Researcher: The target is a DUF2835 domain-containing protein from Gammaproteobacteria, possibly just one domain of it. The site spans helices, strands and loops, and the binder is an antibody Fv.

Target: MTQRTSRFSVSLSYDEAKVFYTGSKNRVQVTALDGRSINLPWSALQPFFSTSGVQGRFVITYDGEGKLLSLVRDD

Starting design: VH: QVQLQQWGAGLLKPSETLSLTCAVYGGSLSGYYWSWIRQPPGKGLEWIGEILDGELTNYNPSLKSRVTMSVDTSKNQFSLKVSSVTAADTAVYFCARRRGGEGGLDVWGKGTTVTVSS VL: QSVLTQPPSASGTPGQRVSISCSGSSSNIGGNSVWWYQQLPGTAPKLLIFGTDKRPSGVPDRFSGSKSGTSASLAISGLRSEDEADYYCAAWELSLAAWVFGTGTKVTVL

This is the structural model for those sequences.
Amino acid sequence: MTQRTSRFSVSLSYDEAKVFYTGSKNRVQVTALDGRSINLPWSALQPFFSTSGVQGRFVITYDGEGKLLSLVRDD
Amino acid sequence: QVQLQQWGAGLLKPSETLSLTCAVYGGSLSGYYWSWIRQPPGKGLEWIGEILDGELTNYNPSLKSRVTMSVDTSKNQFSLKVSSVTAADTAVYFCARRRGGEGGLDVWGKGTTVTVSS
Amino acid sequence: QSVLTQPPSASGTPGQRVSISCSGSSSNIGGNSVWWYQQLPGTAPKLLIFGTDKRPSGVPDRFSGSKSGTSASLAISGLRSEDEADYYCAAWELSLAAWVFGTGTKVTVL
Repeated sequence: MTQRTSRFSVSLSYDEAKVFYTGSKNRVQVTALDGRSINLPWSALQPFFSTSGVQGRFVITYDGEGKLLSLVRDD
Repeated sequence: QVQLQQWGAGLLKPSETLSLTCAVYGGSLSGYYWSWIRQPPGKGLEWIGEILDGELTNYNPSLKSRVTMSVDTSKNQFSLKVSSVTAADTAVYFCARRRGGEGGLDVWGKGTTVTVSS
Repeated sequence: QSVLTQPPSASGTPGQRVSISCSGSSSNIGGNSVWWYQQLPGTAPKLLIFGTDKRPSGVPDRFSGSKSGTSASLAISGLRSEDEADYYCAAWELSLAAWVFGTGTKVTVL
């Protein structure tokens, strides 16, 4: 099946990210480096959450139907 | 070097509440996830849950209805309670520390054996 | 609960290479990194590999990790008697918002 790869940056403070952790929201909207809008489930970013919030650059791969295939840090 | 020391009641009857405590030496509770993992006799590891900043909890969905975690910052300790225990809760229980991101469970307690009589 | 499937055992003679597989799905290994834990007999687990292929300080470079698709592998090159232990993979399970462990592999040094 067709796969797509995008890169994006996240800079969510602890308080900004906390609303996703507590369940008030469950989708995170981010903008890819090429300008495209990407909508992720919070559970995909959740393991990266710390007292510094969620900070970093990520590589996402998804299929033609939008199913998340992978999400890794782009270090 | 951060070390974890854990304790609690080792022998329980069915329906009792399991209560375990883990003390953190050589470091602060702040900035880390504090986790509990269990291992039934002769079996593998099962993640129970974790707590961040004494307030943000995430529990294994299969156990969530019976599990409570808490932190006592004045004693630099964190705790696990599991209500309504049965023989299936017999295991060695480990406390551990997790860094957010890719860090993993990088510091572990030595384990506490909990036996629930049949 | 989702589990990651590992062979129950693996064995080798000193100096050999042993590989341990960890089979998952797109919602766990496919979507995130993989961690490995070593549990020597009678002890607590110890972090062996984090972020799929990185070693903590103090872990010998004869331990290496990798993943491809929905599967991961731990390799032990130059097998030694002290490597006799149980090995567990772990990953974040997206659908449960929870950490899951593999079924475990007992490595025996012959």

Modeller: All structures and binding effects here are computed estimates, untested by experiment. HC and LC mark the binder's heavy and light chains, and unmarked residues are the target's. Numbering is sequential along each chain. Each round ranks a variant against the baseline, the best design so far.

Researcher: LC Ser26 hydrogen-bonds to Lys67, and LC Gly31 makes backbone hydrogen bonds with Leu69 and Leu71. Is LC Ser26→Asn/Gly31→Arg worth synthesizing for tighter binding?

Modeller: No, it is predicted to bind worse. The variant cannot be placed reliably on the target, so contacts offer no explanation.

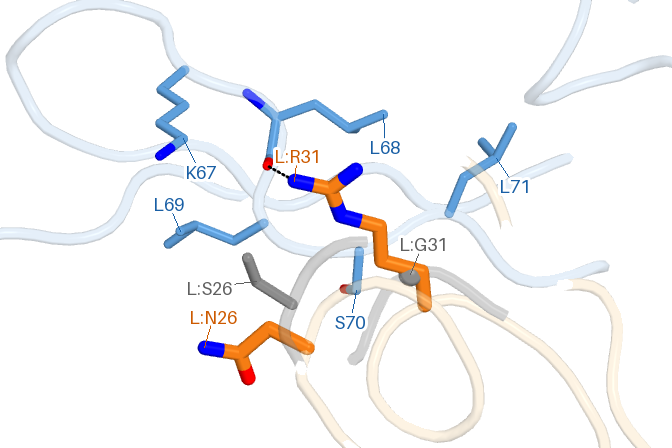
LC Ser26→Asn/Gly31→Arg near Lys67 to Leu71, with old side chains gray, new ones orange and target residues blue. In every panel, a dashed line is a polar contact in that particular model; the discussion ignores those that don't recur across predictions.

Researcher: LC Asn32 only grazes Pro47 and Leu71. Which binds more tightly, LC Asn32→Phe or the baseline?

Modeller: The variant, by prediction, and it becomes the baseline. The ring rests against Ala44 and Pro47. Covering this nonpolar patch probably outweighs the backbone hydrogen bonds lost at HC Gly101 and LC Leu94.

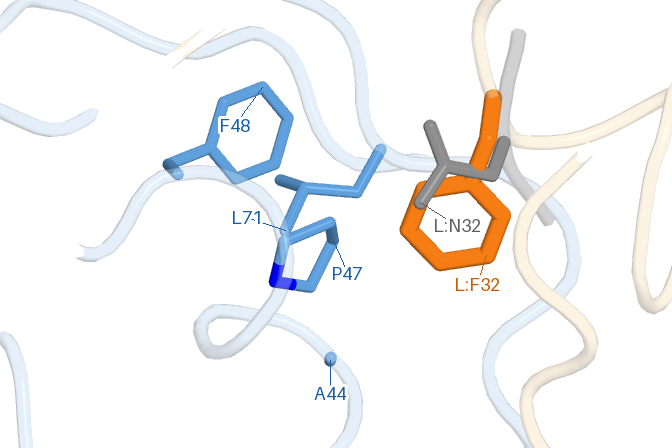
LC Asn32→Phe beside Ala44, Pro47, Phe48 and Leu71.

Researcher: HC Leu56 contacts Tyr14, Lys18, Tyr21 and Phe49, while LC Phe32 covers Ala44 and Pro47. Would HC Leu56→Val/LC Phe32→Trp bind weaker or stronger?

Modeller: Weaker, the prediction says. Tryptophan adds Phe48, Leu68 and a hydrogen bond to the Ala44 backbone, but valine loses Tyr14 and Phe49. Either valine's short reach or tryptophan's bulk could be responsible.

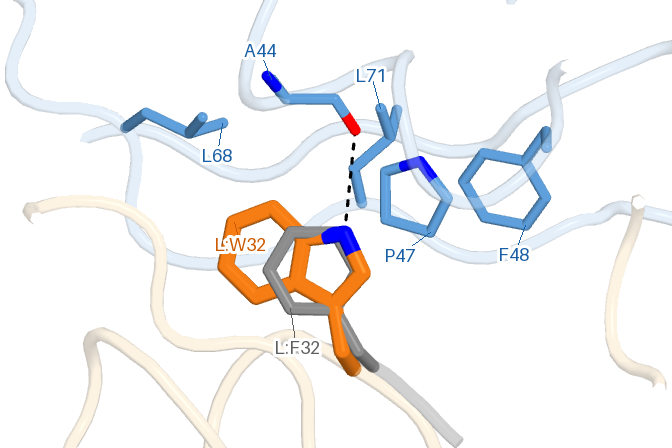
LC Phe32→Trp beside Ala44, Pro47, Phe48 and Leu68.

Researcher: HC Tyr33 hydrogen-bonds to the Phe49 backbone, and HC Asp53 to Tyr14. Does HC Tyr33→Phe/Asp53→Asn improve binding, or is it a liability?

Modeller: It improves predicted binding, and both mutations carry forward. Phenylalanine lies against Phe49, while asparagine keeps the Tyr14 bond and, along with HC Leu52, now packs against that ring. This aromatic surface may prefer less polar partners, though neither mutation is isolated.

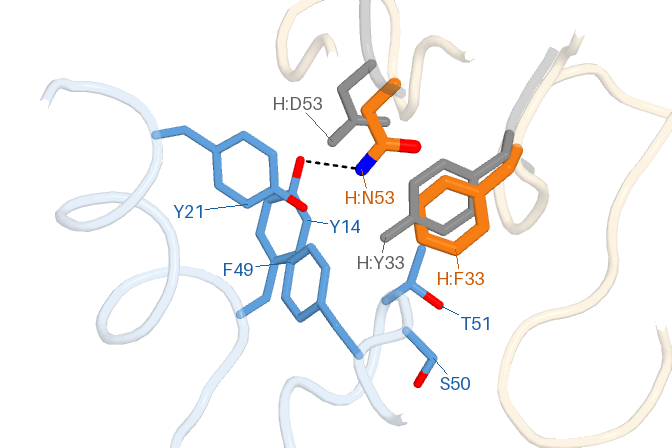
HC Tyr33→Phe/Asp53→Asn with Tyr14, Tyr21 and Phe49.

Researcher: HC Leu52 sits against Tyr14, Phe49 and Thr51. Is HC Leu52→Tyr worth making?

Modeller: No, modelled binding is far worse. Tyrosine retains Tyr14 and Phe49 but loses Thr51. Its large, rigid ring may fit this space poorly.

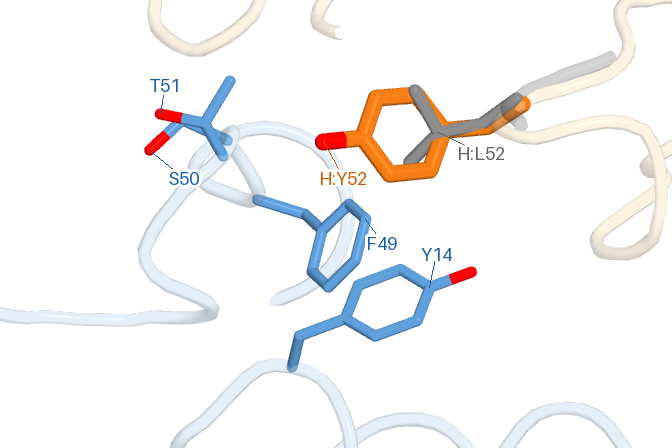
HC Leu52→Tyr among Tyr14, Phe49 and Thr51.

Researcher: HC Gly101 skims Pro47 and Phe49, and LC Gly31 bonds backbone to backbone with Leu71. Between HC Gly101→Glu/LC Gly31→Ala and the baseline, which binds more tightly?

Modeller: The variant is predicted to, so both mutations stay. Glutamate hydrogen-bonds to Ser50 and forms a salt bridge with Arg73. Alanine preserves the Leu71 bond, and LC Leu94 regains its bond to Ser43. Charge pairing plausibly helps, but alanine may contribute too.

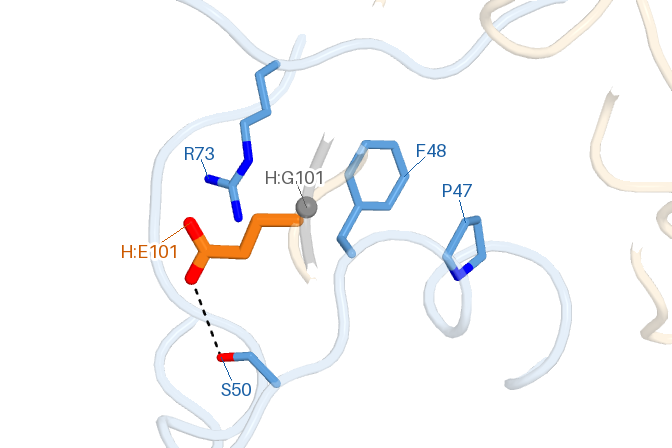
HC Gly101→Glu with Pro47, Ser50 and Arg73.

Researcher: HC Thr57 hardly reaches Tyr21, and LC Ser26 now only brushes Lys67 and Leu69. Would HC Thr57→Val/LC Ser26→Tyr be weaker or stronger?

Modeller: Probably neither; computed binding is roughly equal, so the baseline stands. Valine stays peripheral, while tyrosine leans on Lys67 and hydrogen-bonds to it. Losses elsewhere, including the bond from HC Glu101 to Ser50, may offset that.

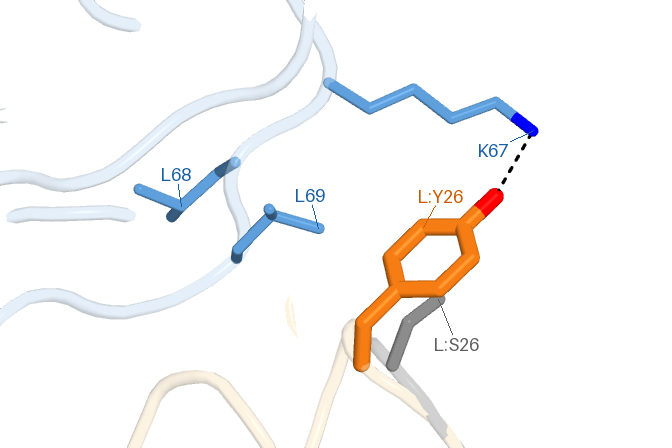
LC Ser26→Tyr near Lys67, Leu68 and Leu69.

Researcher: LC Ala31 holds the Leu71 backbone, and LC Phe32 covers Ala44 and Pro47. Is LC Ala31→Gly/Phe32→Ser an improvement or a liability?

Modeller: A large predicted liability. The binder shifts, with glycine bonding to Ser43 and Ala44 and serine touching Ser43. The heavy chain gains contacts with Tyr21, but HC Asn53 loses Tyr14 and HC Glu55 its salt bridge to Lys18. Removing the ring may free the binder to slide, though both mutations could matter.

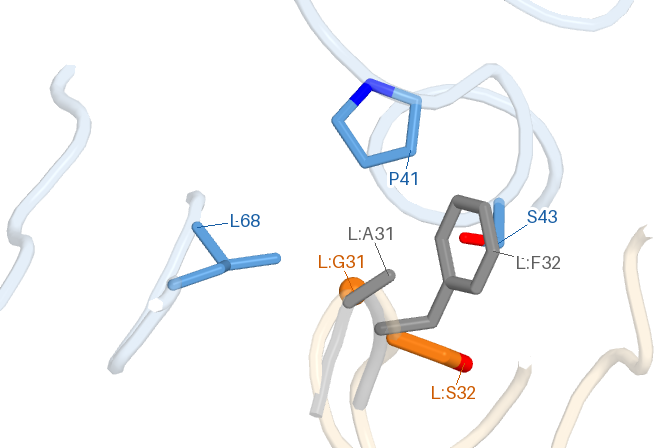
LC Ala31→Gly/Phe32→Ser near Pro41, Ser43 and Leu68, with the old binder overlaid on the new pose.

Researcher: HC Phe33 contacts Phe49. LC Trp92 hydrogen-bonds to the Ser43 backbone and lies over Gln46 and Pro47. Does HC Phe33→Tyr/LC Trp92→Tyr merit synthesis?

Modeller: No, it is expected to bind worse. HC Tyr33 bonds to the Phe49 backbone. LC Tyr92 keeps the Ser43 bond and Pro47 but loses Gln46, and LC Phe32 loses Ala44. The hydrogen bonds apparently cannot make up for the altered packing.

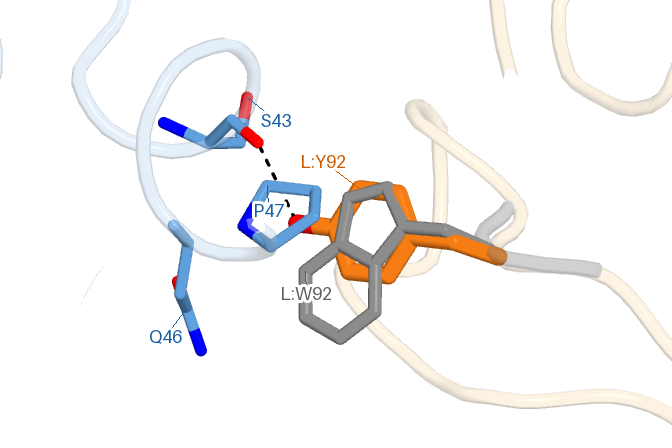
LC Trp92→Tyr beside Ser43, Gln46 and Pro47.

Researcher: HC Asn53 both touches and hydrogen-bonds to Tyr14. Which is tighter, HC Asn53→Met or the baseline?

Modeller: Neither; they are predicted to be equivalent, and asparagine stays. Methionine gives up the bond but fits against Tyr14 and Thr51, perhaps an even trade.

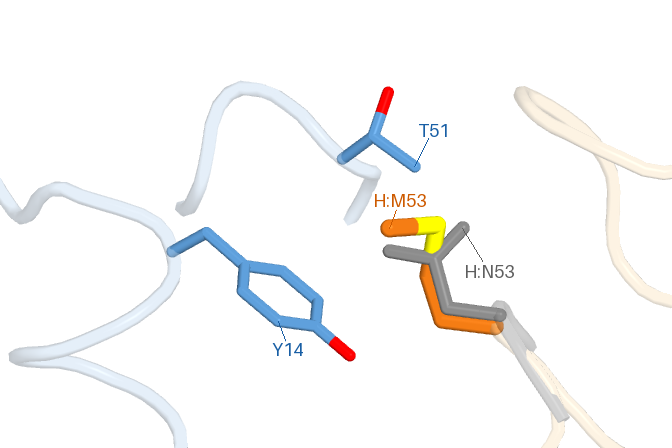
HC Asn53→Met with Tyr14 and Thr51.

Researcher: LC Trp92 engages Ser43, Gln46 and Pro47. Would LC Trp92→Gln bind weaker or stronger?

Modeller: Far weaker, as modelled. Of those contacts, glutamine keeps only Pro47. A flexible amide probably cannot replace a broad ring that covers the helix while donating a hydrogen bond.

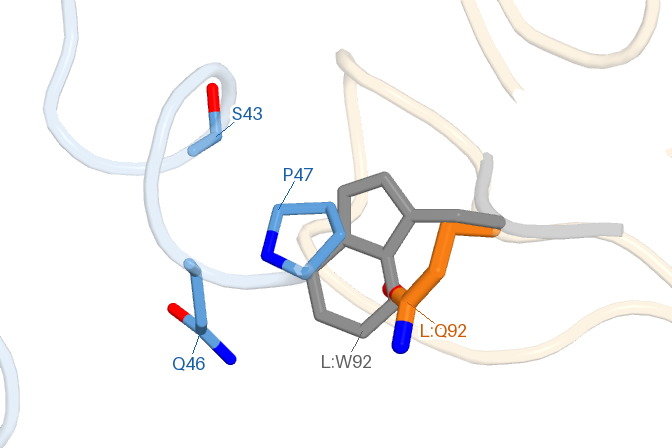
LC Trp92→Gln beside Ser43, Gln46 and Pro47.

Researcher: LC Ser26 brushes Lys67 and Leu69, and LC Phe32 rests on Ala44 and Pro47. Does LC Ser26→Asp/Phe32→Val help or hurt?

Modeller: It hurts predicted binding badly, despite a new salt bridge from LC Lys54 to Asp75. Aspartate just grazes Leu69, and valine Leu71. Uncovering Ala44 and Pro47 is a likely cause, although aspartate's share is unknown.

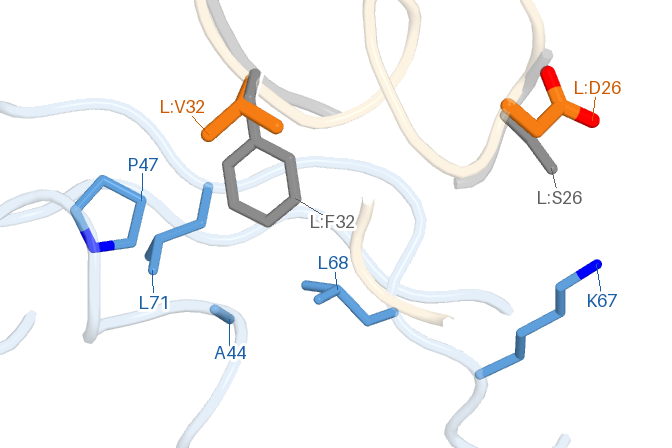
LC Ser26→Asp/Phe32→Val with Ala44, Pro47, Lys67 and Leu71.

Researcher: HC Leu52 touches Tyr14, Phe49 and Thr51. Is HC Leu52→Ser worth synthesizing?

Modeller: Probably not; computed binding looks unchanged, so leucine stays. Serine contacts Tyr14 and hydrogen-bonds to it, while HC Asn53 and HC Glu55 lose their bonds there. New bonds from HC Gly31 to Thr51 and HC Arg98 to Phe49 suggest that a small residue lets its neighbours compensate.

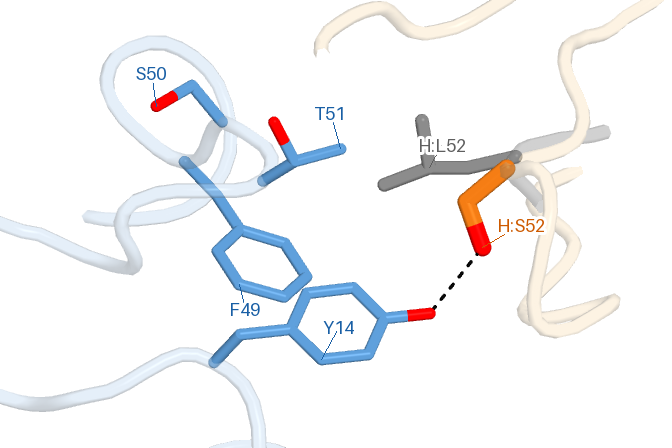
HC Leu52→Ser among Tyr14, Phe49 and Thr51.

Researcher: Near that same leucine, HC Glu55 bonds to Tyr14 and pairs with Lys18. How does HC Leu52→Thr/Glu55→Trp compare with the baseline?

Modeller: The baseline is predicted to bind much more tightly. Threonine hydrogen-bonds to Tyr14 without leucine's packing, tryptophan finds no stable contact, and HC Asn53 lets go of Tyr14. Losing packing and a salt bridge together may explain the drop.

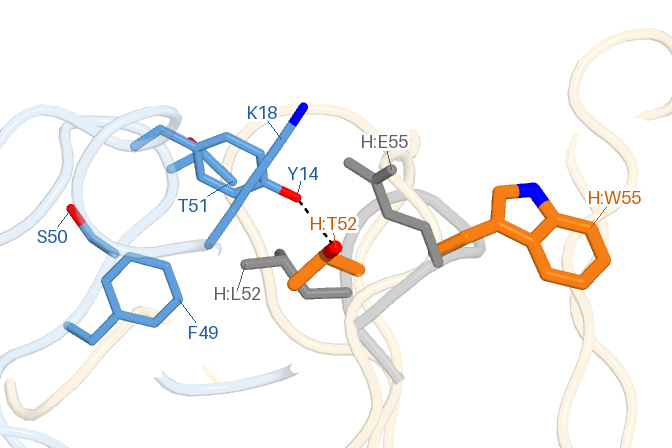
HC Leu52→Thr/Glu55→Trp with Tyr14, Lys18 and Phe49.

Researcher: Would HC Leu52→Lys, replacing the leucine between Tyr14, Phe49 and Thr51, be weaker or stronger?

Modeller: Much weaker, by prediction. Lysine retains only Tyr14, and LC Leu94 loses its Ser43 bond. A long, charged side chain is probably costly to bury among these rings.

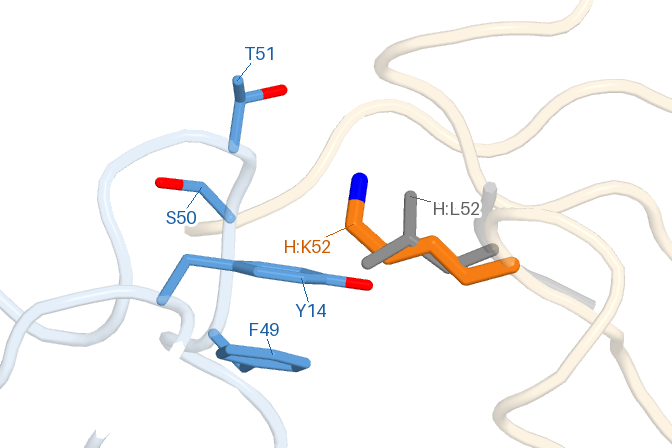
HC Leu52→Lys among Tyr14, Phe49 and Thr51.

Researcher: HC Glu101 engages Ser50 and Arg73, and HC Glu102 lies against Phe48. Is HC Glu101→Gly/Glu102→Arg a gain or a liability?

Modeller: Neither; it is modelled as neutral, and the baseline stands. Glycine bonds to the Phe49 backbone, while arginine forms a salt bridge with Asp75 but sits near the positive Arg73. Gains and losses seem to balance.

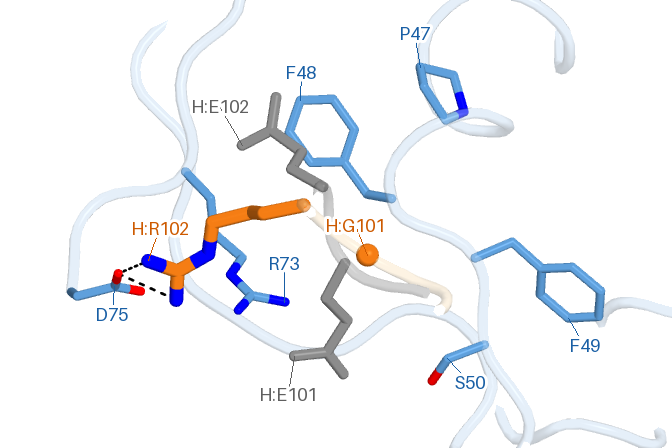
HC Glu101→Gly/Glu102→Arg with Phe49, Ser50, Arg73 and Asp75.

Researcher: Which design ranks highest overall?

Modeller: The one with HC Tyr33→Phe/Asp53→Asn/Gly101→Glu and LC Gly31→Ala/Asn32→Phe. It is predicted to bind far better than the start, with a confidently modelled interface.

Its sequence: VH: QVQLQQWGAGLLKPSETLSLTCAVYGGSLSGYFWSWIRQPPGKGLEWIGEILNGELTNYNPSLKSRVTMSVDTSKNQFSLKVSSVTAADTAVYFCARRRGEEGGLDVWGKGTTVTVSS VL: QSVLTQPPSASGTPGQRVSISCSGSSSNIGAFSVWWYQQLPGTAPKLLIFGTDKRPSGVPDRFSGSKSGTSASLAISGLRSEDEADYYCAAWELSLAAWVFGTGTKVTVL

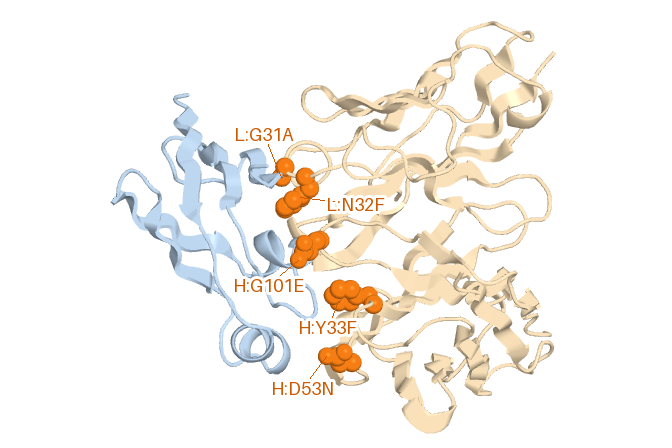
The final complex, with the target pale blue, the binder pale orange and side chains that differ from the start as orange spheres.

Researcher: What does this target want from a binder?

Modeller: The predictions favor aromatic cover for the helical stretch from Ser43 to Pro47: phenylalanine at LC 32 and tryptophan at LC 92, supported by LC Leu94 and LC Trp99. A small residue at LC 31 pairs with the Leu71 backbone.

Around Tyr14 and Phe49, they favor nonpolar HC Phe33, HC Leu52 and HC Leu56, with asparagine or methionine at HC 53. Serine is also tolerated at HC 52. Glutamates at HC 55 and HC 101 meet Lys18 and Arg73, though the latter pairing can be traded for other contacts.

They argue against tyrosine or lysine at HC 52 and glutamine at LC 92. On the less direct evidence of paired mutations, they also discourage shrinking LC Phe32 or giving up HC Glu55.